Q: What is the target?

A: Superoxide dismutase, an enzyme that disposes of superoxide radicals. Every structure and binding effect described here comes from computation, not measurement.

Q: The target sequence, possibly one domain of the protein, is: MEAWPANIEGVNMAYTAKDFLHLLGKLKGISDKQLEAHFGLYKGYVNKMNEIAEKLAKQDKAAANYSFGEFSELKRREAVAFNGTFLHELYFENLQAKGSPSPKLKKAAEEAFGSWETFVQDMKSSASSTPGWVVATYNKITKKLHTYILFEHHIGLPIGQEIILALDCWEHAFMIDYGTNKGEYLKAFFENINWDVANKRFEKC

The starting binder is this nanobody, numbered sequentially rather than by an antibody scheme: QVQLVESGGGLVQAGGSLRLSCAASGFTVSDANMYWYRQAPGKEREWVAAIFMGGGRIEYADSVKGRFTISRDNAKNTVYLQMNSLKPEDTAVYYCYVEFEGAYWGQGTQVTVSA

A model of the two together, with the target as the first chain:
């Protein structure tokens, strides 16, 4: 489904935040209060992304003396807001427990990590190592599953990755329910994974 | 480059009030998620309050709701925690914490509430 509107007569259409209200009442160990706060934050990234796009469209790109001007700052923040938006969408999409890991996904995890259990432990250990994101990816260059830590929304993801699972390890993802107890949050996250979504993402690889 | 400097801690009697300040530099506070955490002696650090980027959605831990107020002053690039009706169990080091591109802790300010 197309989420990005087409350009109409020289006017860029704003991106519209997705609705994840179907998650309310459906997660075990991740409260509706935590989810609602997190949805609000996600909408903040969407708004910032649209704001940056609008401001960039108005920049005088021919101004040679703009060494540290607004254009440079907007370009740097562009990736932060973009990944803040779409990593949250991936995260919410892979919540609400459904299905189980497919045989193909399990085999890929075994080939890359030695066992399914080692793959899961790698994600948990990675999550303990970051205040940012952990992603499980299929690397289209190496043809293997990998895990990566993103210490910032826009830093840490090599090129050529297809994200299979996104795990939000920012404090805003769990502080309402768990304070600083990331370990209990991680248990809840893994119990709530939508494996039908993860399997579908992997099938496209 | 990102720096957080807390101030305003001290000794106060139960039932009293304090206002903590977190002066930020290296970013604009309205572009970041800003938090207060606290850590009592021998206990794990716990979340107290948050003010989110943009529109400023605010959340409180149940233990402080109705007594504490988080706010920000964009002109001074500062986040505040107004603490009213203080109790001995509010005694802790209070930390400012930010999520802005990365995540950063301040050094903390001591609050001591005597019976």
């Amino acid at each position: 489904m197309e989420a990005w509107p087409a350009n109409i007569e020289g006017v860029n259409m704003a991106y519209t935040a997705k609705d994840f209200l179907h998650l309310l009442g459906k997660l075990k160990g991740i409260s509706d209060k935590q989810l609602e706060a997190h949805f609000g934050l996600y909408k903040g990234y969407v708004n910032k992304m649209n704001e940056i796009a609008e401001k960039l469209a108005k920049q005088d790109k021919a101004a040679a003396n703009y060494s540290f001007g607004e254009f440079s700052e907007l370009k740097r923040r562009e990736a932060v807001a973009f990944n803040g938006t779409f990593l949250h969408e991936l995260y919410f999409e892979n919540l609400q427990a459904k299905g189980s890991p497919s045989p193909k996904l399990k085999k890929a995890a075994e080939e890359a990590f030695g066992s399914w259990e080692t793959f899961v432990q790698d994600m948990k250990s990675s999550a303990s190592s970051t205040p940012g994101w952990v992603v499980a990816t299929y690397n289209k260059i190496t043809k293997k599953l990998h895990t990566y830590i993103l210490f910032e929304h826009h830093i840490g993801l090599p090129i050529g990755q297809e994200i299979i699972l996104a795990l939000d390890c920012w404090e805003h993802a769990f502080m309402i329910d768990y304070g600083t107890n990331k370990g209990e949050y991680l248990k809840a996250f893994f119990e709530n994974i939508n494996w039908d979504v993860a399997n579908k993402r992997f099938e496209k690889c | 480059q990102v720096q957080l400097v807390e101030s305003g801690g001290g000794l106060v009697q139960a039932g009293g009030s304090l206002r903590l300040s977190c002066a930020a530099s290296g970013f604009t506070v309205s572009d970041a998620n800003m938090y207060w955490y606290r850590q009592a002696p021998g206990k794990e650090r716990e979340w107290v309050a948050a003010i989110f980027m943009g529109g400023g959605r605010i959340e409180y831990a149940d233990s402080v709701k109705g007594r504490f107020t988080i706010s920000r002053d964009n002109a001074k690039n500062t986040v505040y925690l107004q603490m009213n009706s203080l109790k001995p169990e509010d005694t802790a080091v209070y930390y400012c914490y930010v999520e802005f591109e990365g995540a950063y802790w301040g050094q903390g300010t001591q609050v001591t509430v005597s019976a």

Where does it sit?

A: Across several target helices and neighboring loops. The binder's CDR2 lies against target A37, L41, G44 and Y45, and its CDR3 reaches P131 and W170 through H172. Binder Y35 and W47 cover target M175.

Q: What happens with D31I and Y35T in CDR1, plus E101D in CDR3?

A: This variant is expected to be a much weaker binder, so the start remains the running best. Binder positions 31 and 101 lose their salt bridges to target K48 and R76, respectively, and the small threonine hardly reaches M175, where tyrosine packed. Any of these could contribute.

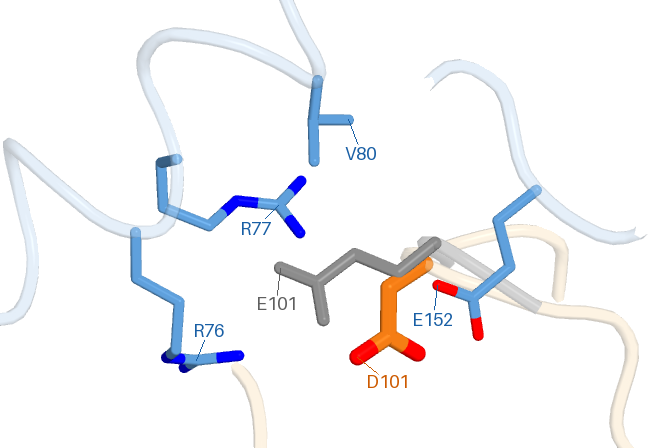
E101D beside target R76, R77, V80 and E152, with the old side chain gray, the new one orange and target residues blue. The close-ups each come from a single predicted structure, whose polar contacts are dashed; the description keeps to bonds found in a majority of the models.

Q: How about Y35W with E101S?

A: A large predicted loss, and both are dropped. Tryptophan adds target H172 to the M175 contact. Serine hydrogen-bonds to target E152 but gives up the R76 salt bridge and V80 packing. The binder's framework also lets go of target T180, perhaps because the bulkier ring changes how it sits.

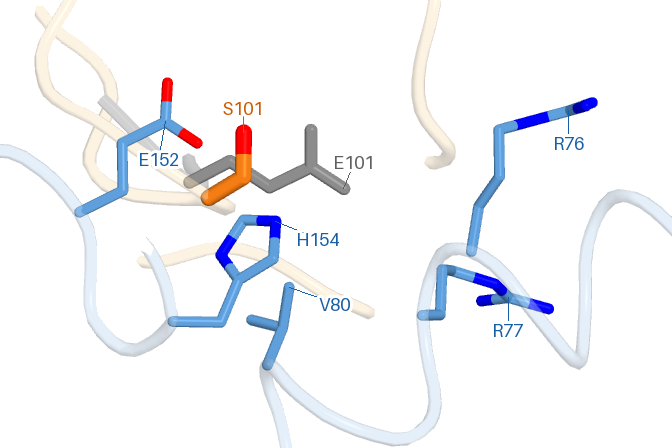
E101S with target R76, R77, V80 and E152.

Q: And Y97D with G102A, both in CDR3?

A: The pair is predicted to weaken binding and is not kept. Binder Y97 packed on target E171, whereas aspartate puts a negative charge beside that glutamate, a plausible source of repulsion. The new alanine rests on target E152, but binder A103 loses P131.

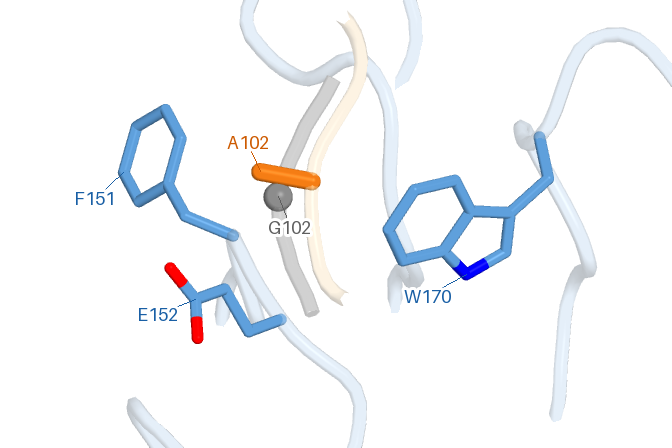
G102A near target F151, E152 and W170.

Q: What about Y35Q together with E99S in CDR3?

A: They are predicted to weaken binding greatly, leaving the start in place. Binder E99 hydrogen-bonds to the backbone of target E171 and H172, and to the H172 side chain. Serine, seemingly too short for that, keeps only the packing on W170. Glutamine at 35 also merely grazes M175, so the cost may be shared.

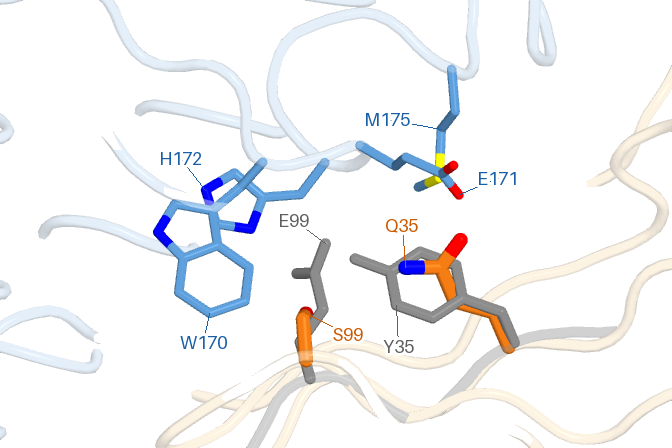
E99S and Y35Q facing target W170, E171, H172 and M175.

Q: Suppose Y35F is paired with E101D?

A: Predicted binding is essentially unchanged, and the start stays the running best. Phenylalanine packs on target H172 and M175, while aspartate loses the R76 salt bridge and lies against E152. Unless the effects cancel, neither that bridge nor the tyrosine hydroxyl is essential here. This points toward D31I or Y35T as the trouble in the first variant.

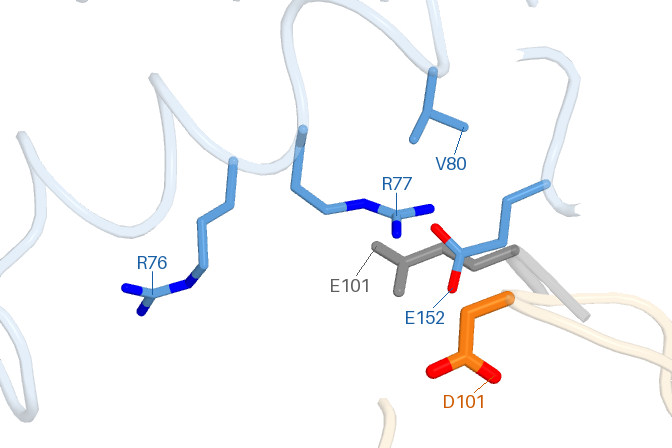
E101D among target R76, R77, V80 and E152.

Q: What do M53L in CDR2 and F100M in CDR3 do?

A: They bring a large predicted loss and are discarded. Leucine keeps methionine's contacts with target G44 and Y45 and adds K48. At binder position 100, the ring that lay on target R77 becomes a flexible chain that only brushes E152 and W170. That lost packing may matter, but neither substitution is isolated.

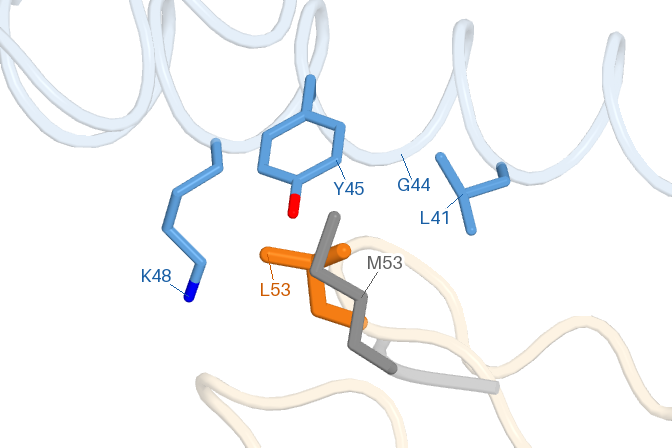
M53L against target L41, G44, Y45 and K48.

Q: And M53Y with F100Y at the same positions?

A: This variant is expected to be a stronger binder and becomes the running best. Binder Y53 packs on target Y45 and K48, plausibly offering a broad face to the ring and the lysine's hydrocarbon stem. Y100 makes only glancing contact. Binder D31 loses its K48 salt bridge, but N33 gains a hydrogen bond to target H172 and F52 now packs there too, so the benefit may be partly indirect.

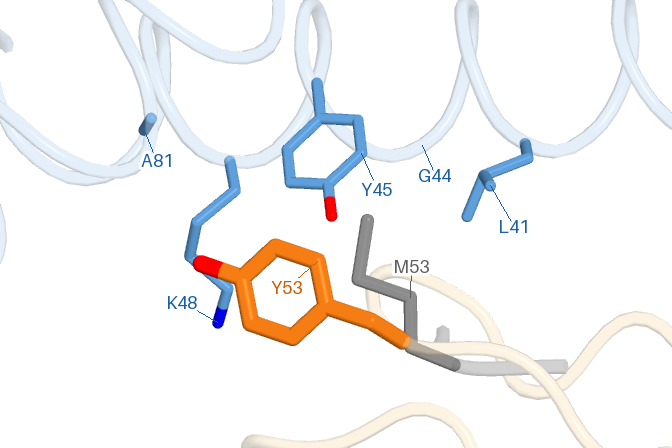
M53Y with target L41, G44, Y45 and K48.

Q: From there, what of D31Y with G55Y in CDR2?

A: A predicted loss, so neither is carried forward. Binder D31 was only skimming target R77, and tyrosine does little more, brushing E73 and R77. Y55 packs on target K43 and N47, where glycine had no lasting contact. These contacts do not explain the decline.

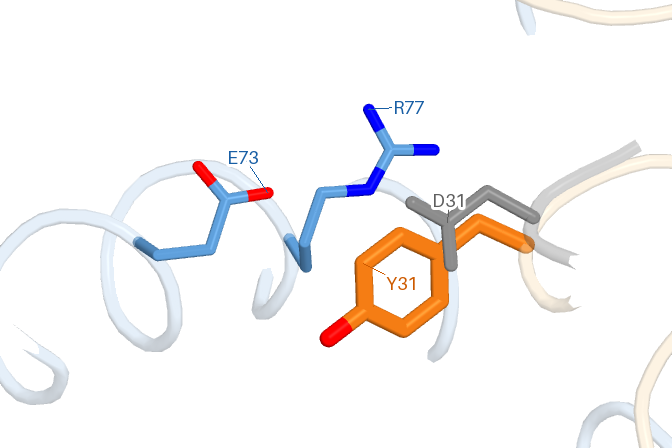
D31Y near target E73 and R77.

Q: How do Y53K and Y100F fare?

A: The variant is expected to bind far more weakly and is set aside. Lysine packs on and hydrogen-bonds to target Y45 but loses K48, whose positive charge may disfavor it. F100 finds no stable contact, and binder N33 and F52 both release target H172.

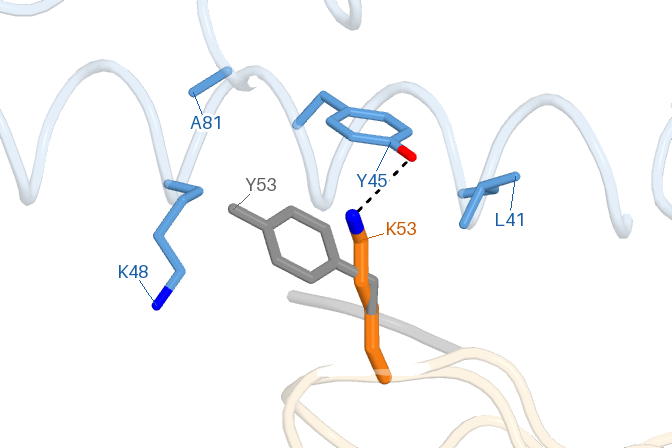
Y53K beside target L41, Y45 and K48.

Q: What about E59D in CDR2 with Y100N?

A: This pair is predicted to weaken binding sharply, and the running best stands. The shorter aspartate scarcely reaches target A37, and asparagine loses tyrosine's light touch on R77 and E152. Binder Y53 also slips off target Y45, and N33 and F52 leave H172, suggesting that small local changes can unsettle distant contacts.

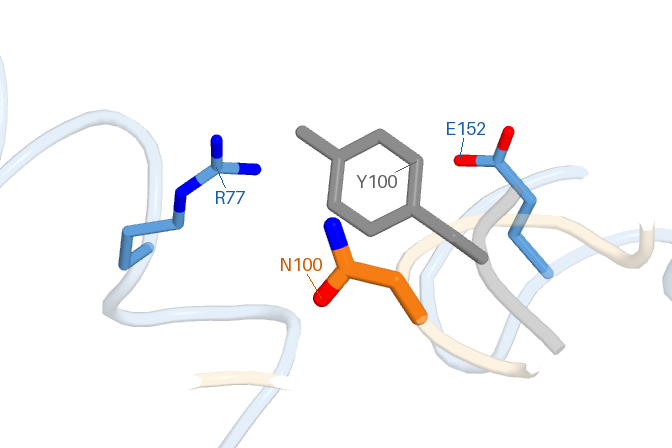
Y100N with target R77 and E152.

Q: And Y35K, Y100K and, in CDR2, F52Q?

A: A large predicted loss, and none is kept. The variant cannot be placed on the target with confidence, so its new contacts are unknown. Binder Y35 covered target M175, and F52 covered L41, H172 and M175. Putting polar side chains over this largely nonpolar patch is a likely cause, though Y100K may contribute.

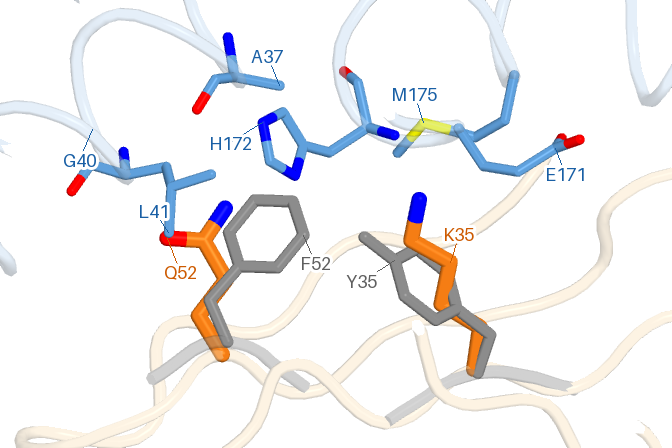
F52Q and Y35K laid onto the earlier design's pose, near target L41, H172 and M175.

Q: What comes of E101D with A103R in CDR3?

A: The result is expected to be a much weaker binder and is dropped. Alanine packed on target P131. Arginine keeps that and adds W170 packing, backbone hydrogen bonds and a salt bridge to E152. Binder position 101 retains the salt bridge it now has with R77, but leaves E152 and approaches the negative E73. The pose shifts, and binder N33 loses H172 while F52 loses L41. Accommodating arginine may cost more than its contacts return.

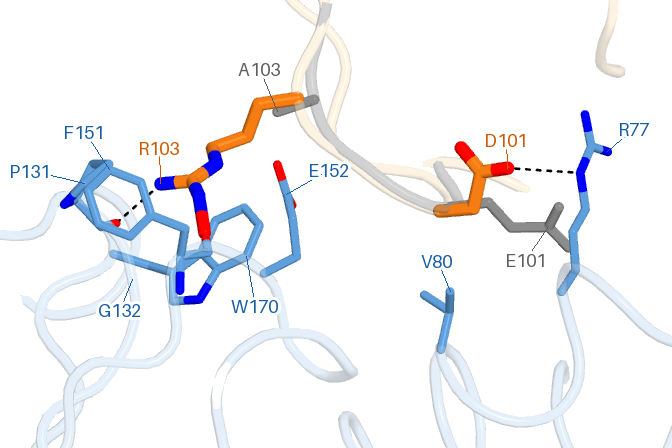
E101D and A103R, with the old binder laid onto the new pose, near target R77, P131, E152 and W170.

Q: How about R57Q in CDR2, along with Y100F and A103S?

A: A predicted gain, making this the running best. Arginine rested on target G40. Glutamine does too, and its amide also hydrogen-bonds to the backbone of A37 and L41. S103 keeps the P131 contact, F100 stays peripheral, and binder Y35 gains a hydrogen bond to the backbone of target H172. The glutamine is an appealing explanation, though not an isolated one.

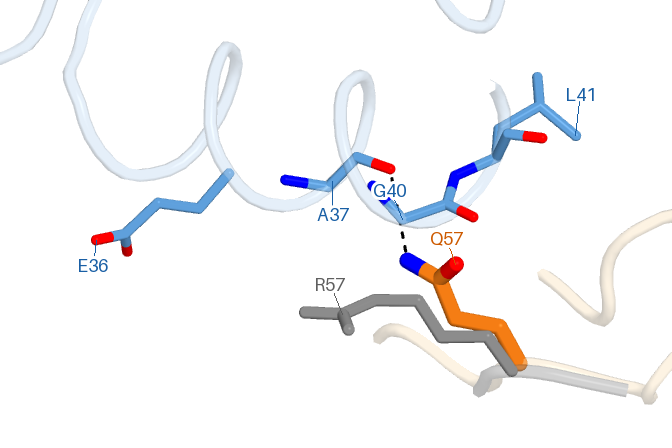
R57Q along target E36, A37, G40 and L41.

Q: What if F52W and G55Y are added?

A: Together they are predicted to strengthen binding, and the variant takes over as the running best. Tryptophan keeps target L41, H172 and M175, and its wider ring reaches A37. Where glycine offered no steady contact, Y55 packs on target N47 and K48 and hydrogen-bonds to E51. G55Y also appeared in a predicted loss with D31Y, in a different position against the target, so its value may depend on its neighbors.

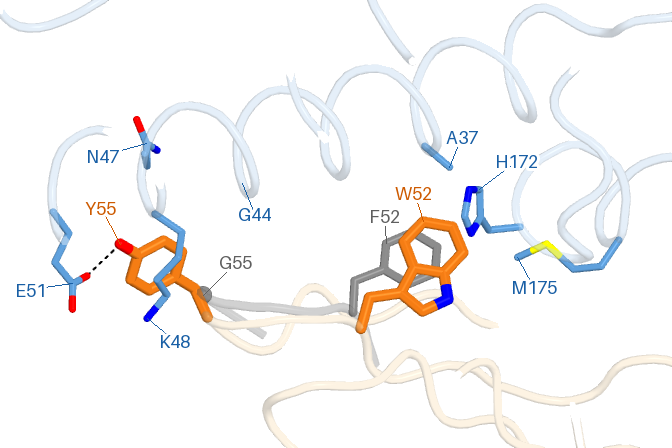
F52W and G55Y with target A37, N47, K48, E51, H172 and M175.

Q: And Y35W with F100D?

A: That gives a large predicted loss and is not adopted. Tryptophan extends the packing to target E171 but lacks tyrosine's hydrogen bond to the H172 backbone, and binder N33 loses its H172 bond too. D100 turns a faint contact with target R77 into a salt bridge, while binder D31 comes off R77. Both variants with W35 fare poorly, hinting that it is too bulky.

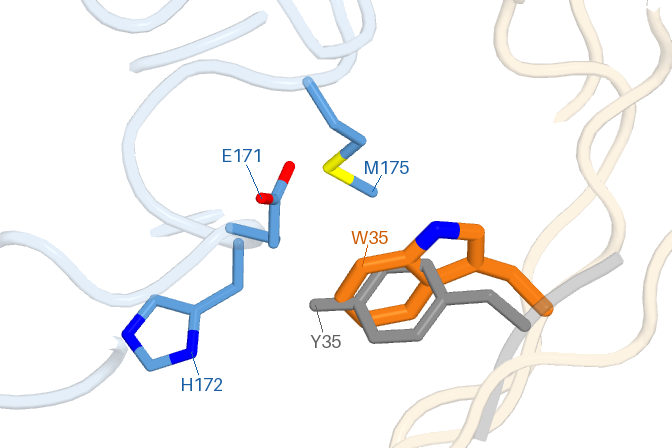
Y35W against target E171, H172 and M175.

Q: What do Y53K and Y55G do?

A: They are predicted to weaken binding considerably, so both tyrosines stay. Lysine again bonds to target Y45 and loses K48, while glycine gives up N47, K48 and E51. Binder N33 also loses H172. Stripping both rings from this stretch of helix probably accounts for much of the loss.

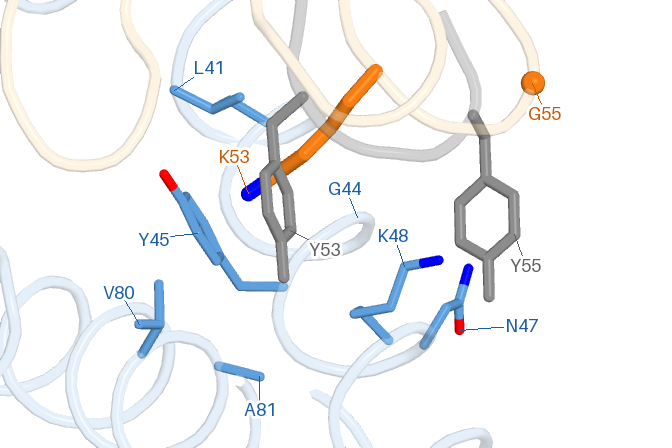
Y53K and Y55G facing target Y45, N47 and K48.

Q: What about Y55W, Q57S and Y97F?

A: This variant is expected to be a weaker binder and is not kept. W55 packs on and hydrogen-bonds to target N47 but loses K48 and E51. The short S57 loses glutamine's backbone bonds, while F97 still packs on E171. Binder N33 and Y35 lose their hydrogen bonds to target H172, as does Y37 to E171, which suggests a broadly loosened interface.

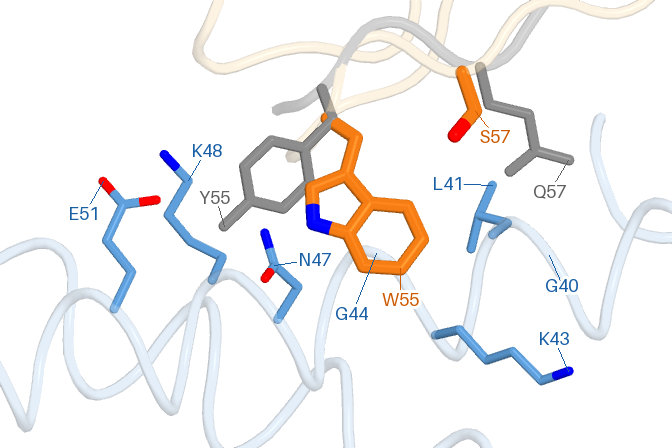
Y55W and Q57S near target G40, L41, N47, K48 and E51.

Q: Which design is best overall?

A: The one carrying F52W, M53Y, G55Y, R57Q and A103S, with position 100 back to phenylalanine. It has a confidently modelled interface and is expected to be a much stronger binder than the start.

Its sequence is: QVQLVESGGGLVQAGGSLRLSCAASGFTVSDANMYWYRQAPGKEREWVAAIWYGYGQIEYADSVKGRFTISRDNAKNTVYLQMNSLKPEDTAVYYCYVEFEGSYWGQGTQVTVSA

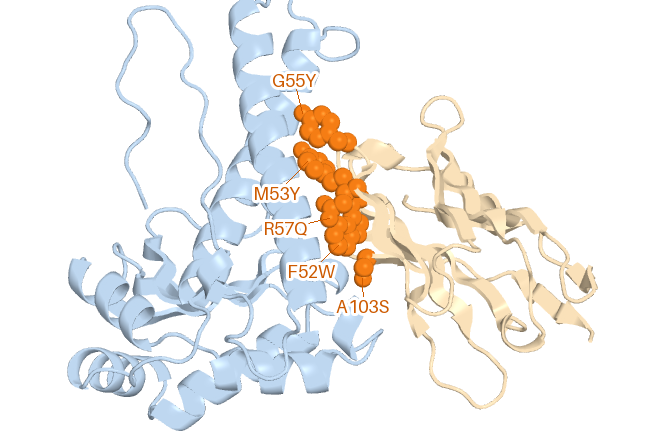
The final complex, with the target pale blue, the binder pale orange and side chains that differ from the start as orange spheres.

Q: What does this target want from a binder?

A: The predictions favor aromatic cover over target L41, H172 and M175, from tryptophan at binder position 52 and a tyrosine-sized ring at 35. They favor tyrosines at 53 and 55 along target Y45, N47, K48 and E51, and glutamine at 57 to reach the helix backbone. Binder E99 and N33 supply hydrogen bonds around target H172, and Y37 and Y97 hold E171. Every gain keeps a ring at 100 and a small residue at 103.

They disfavor small, polar or oversized side chains at 35, lysine at 53, shorter side chains at 57, 59 or 99, an acid at 97 and arginine at 103. These lessons are inferences from combined substitutions, but new salt bridges repeatedly accompany predicted losses when the contacts around target H172 give way.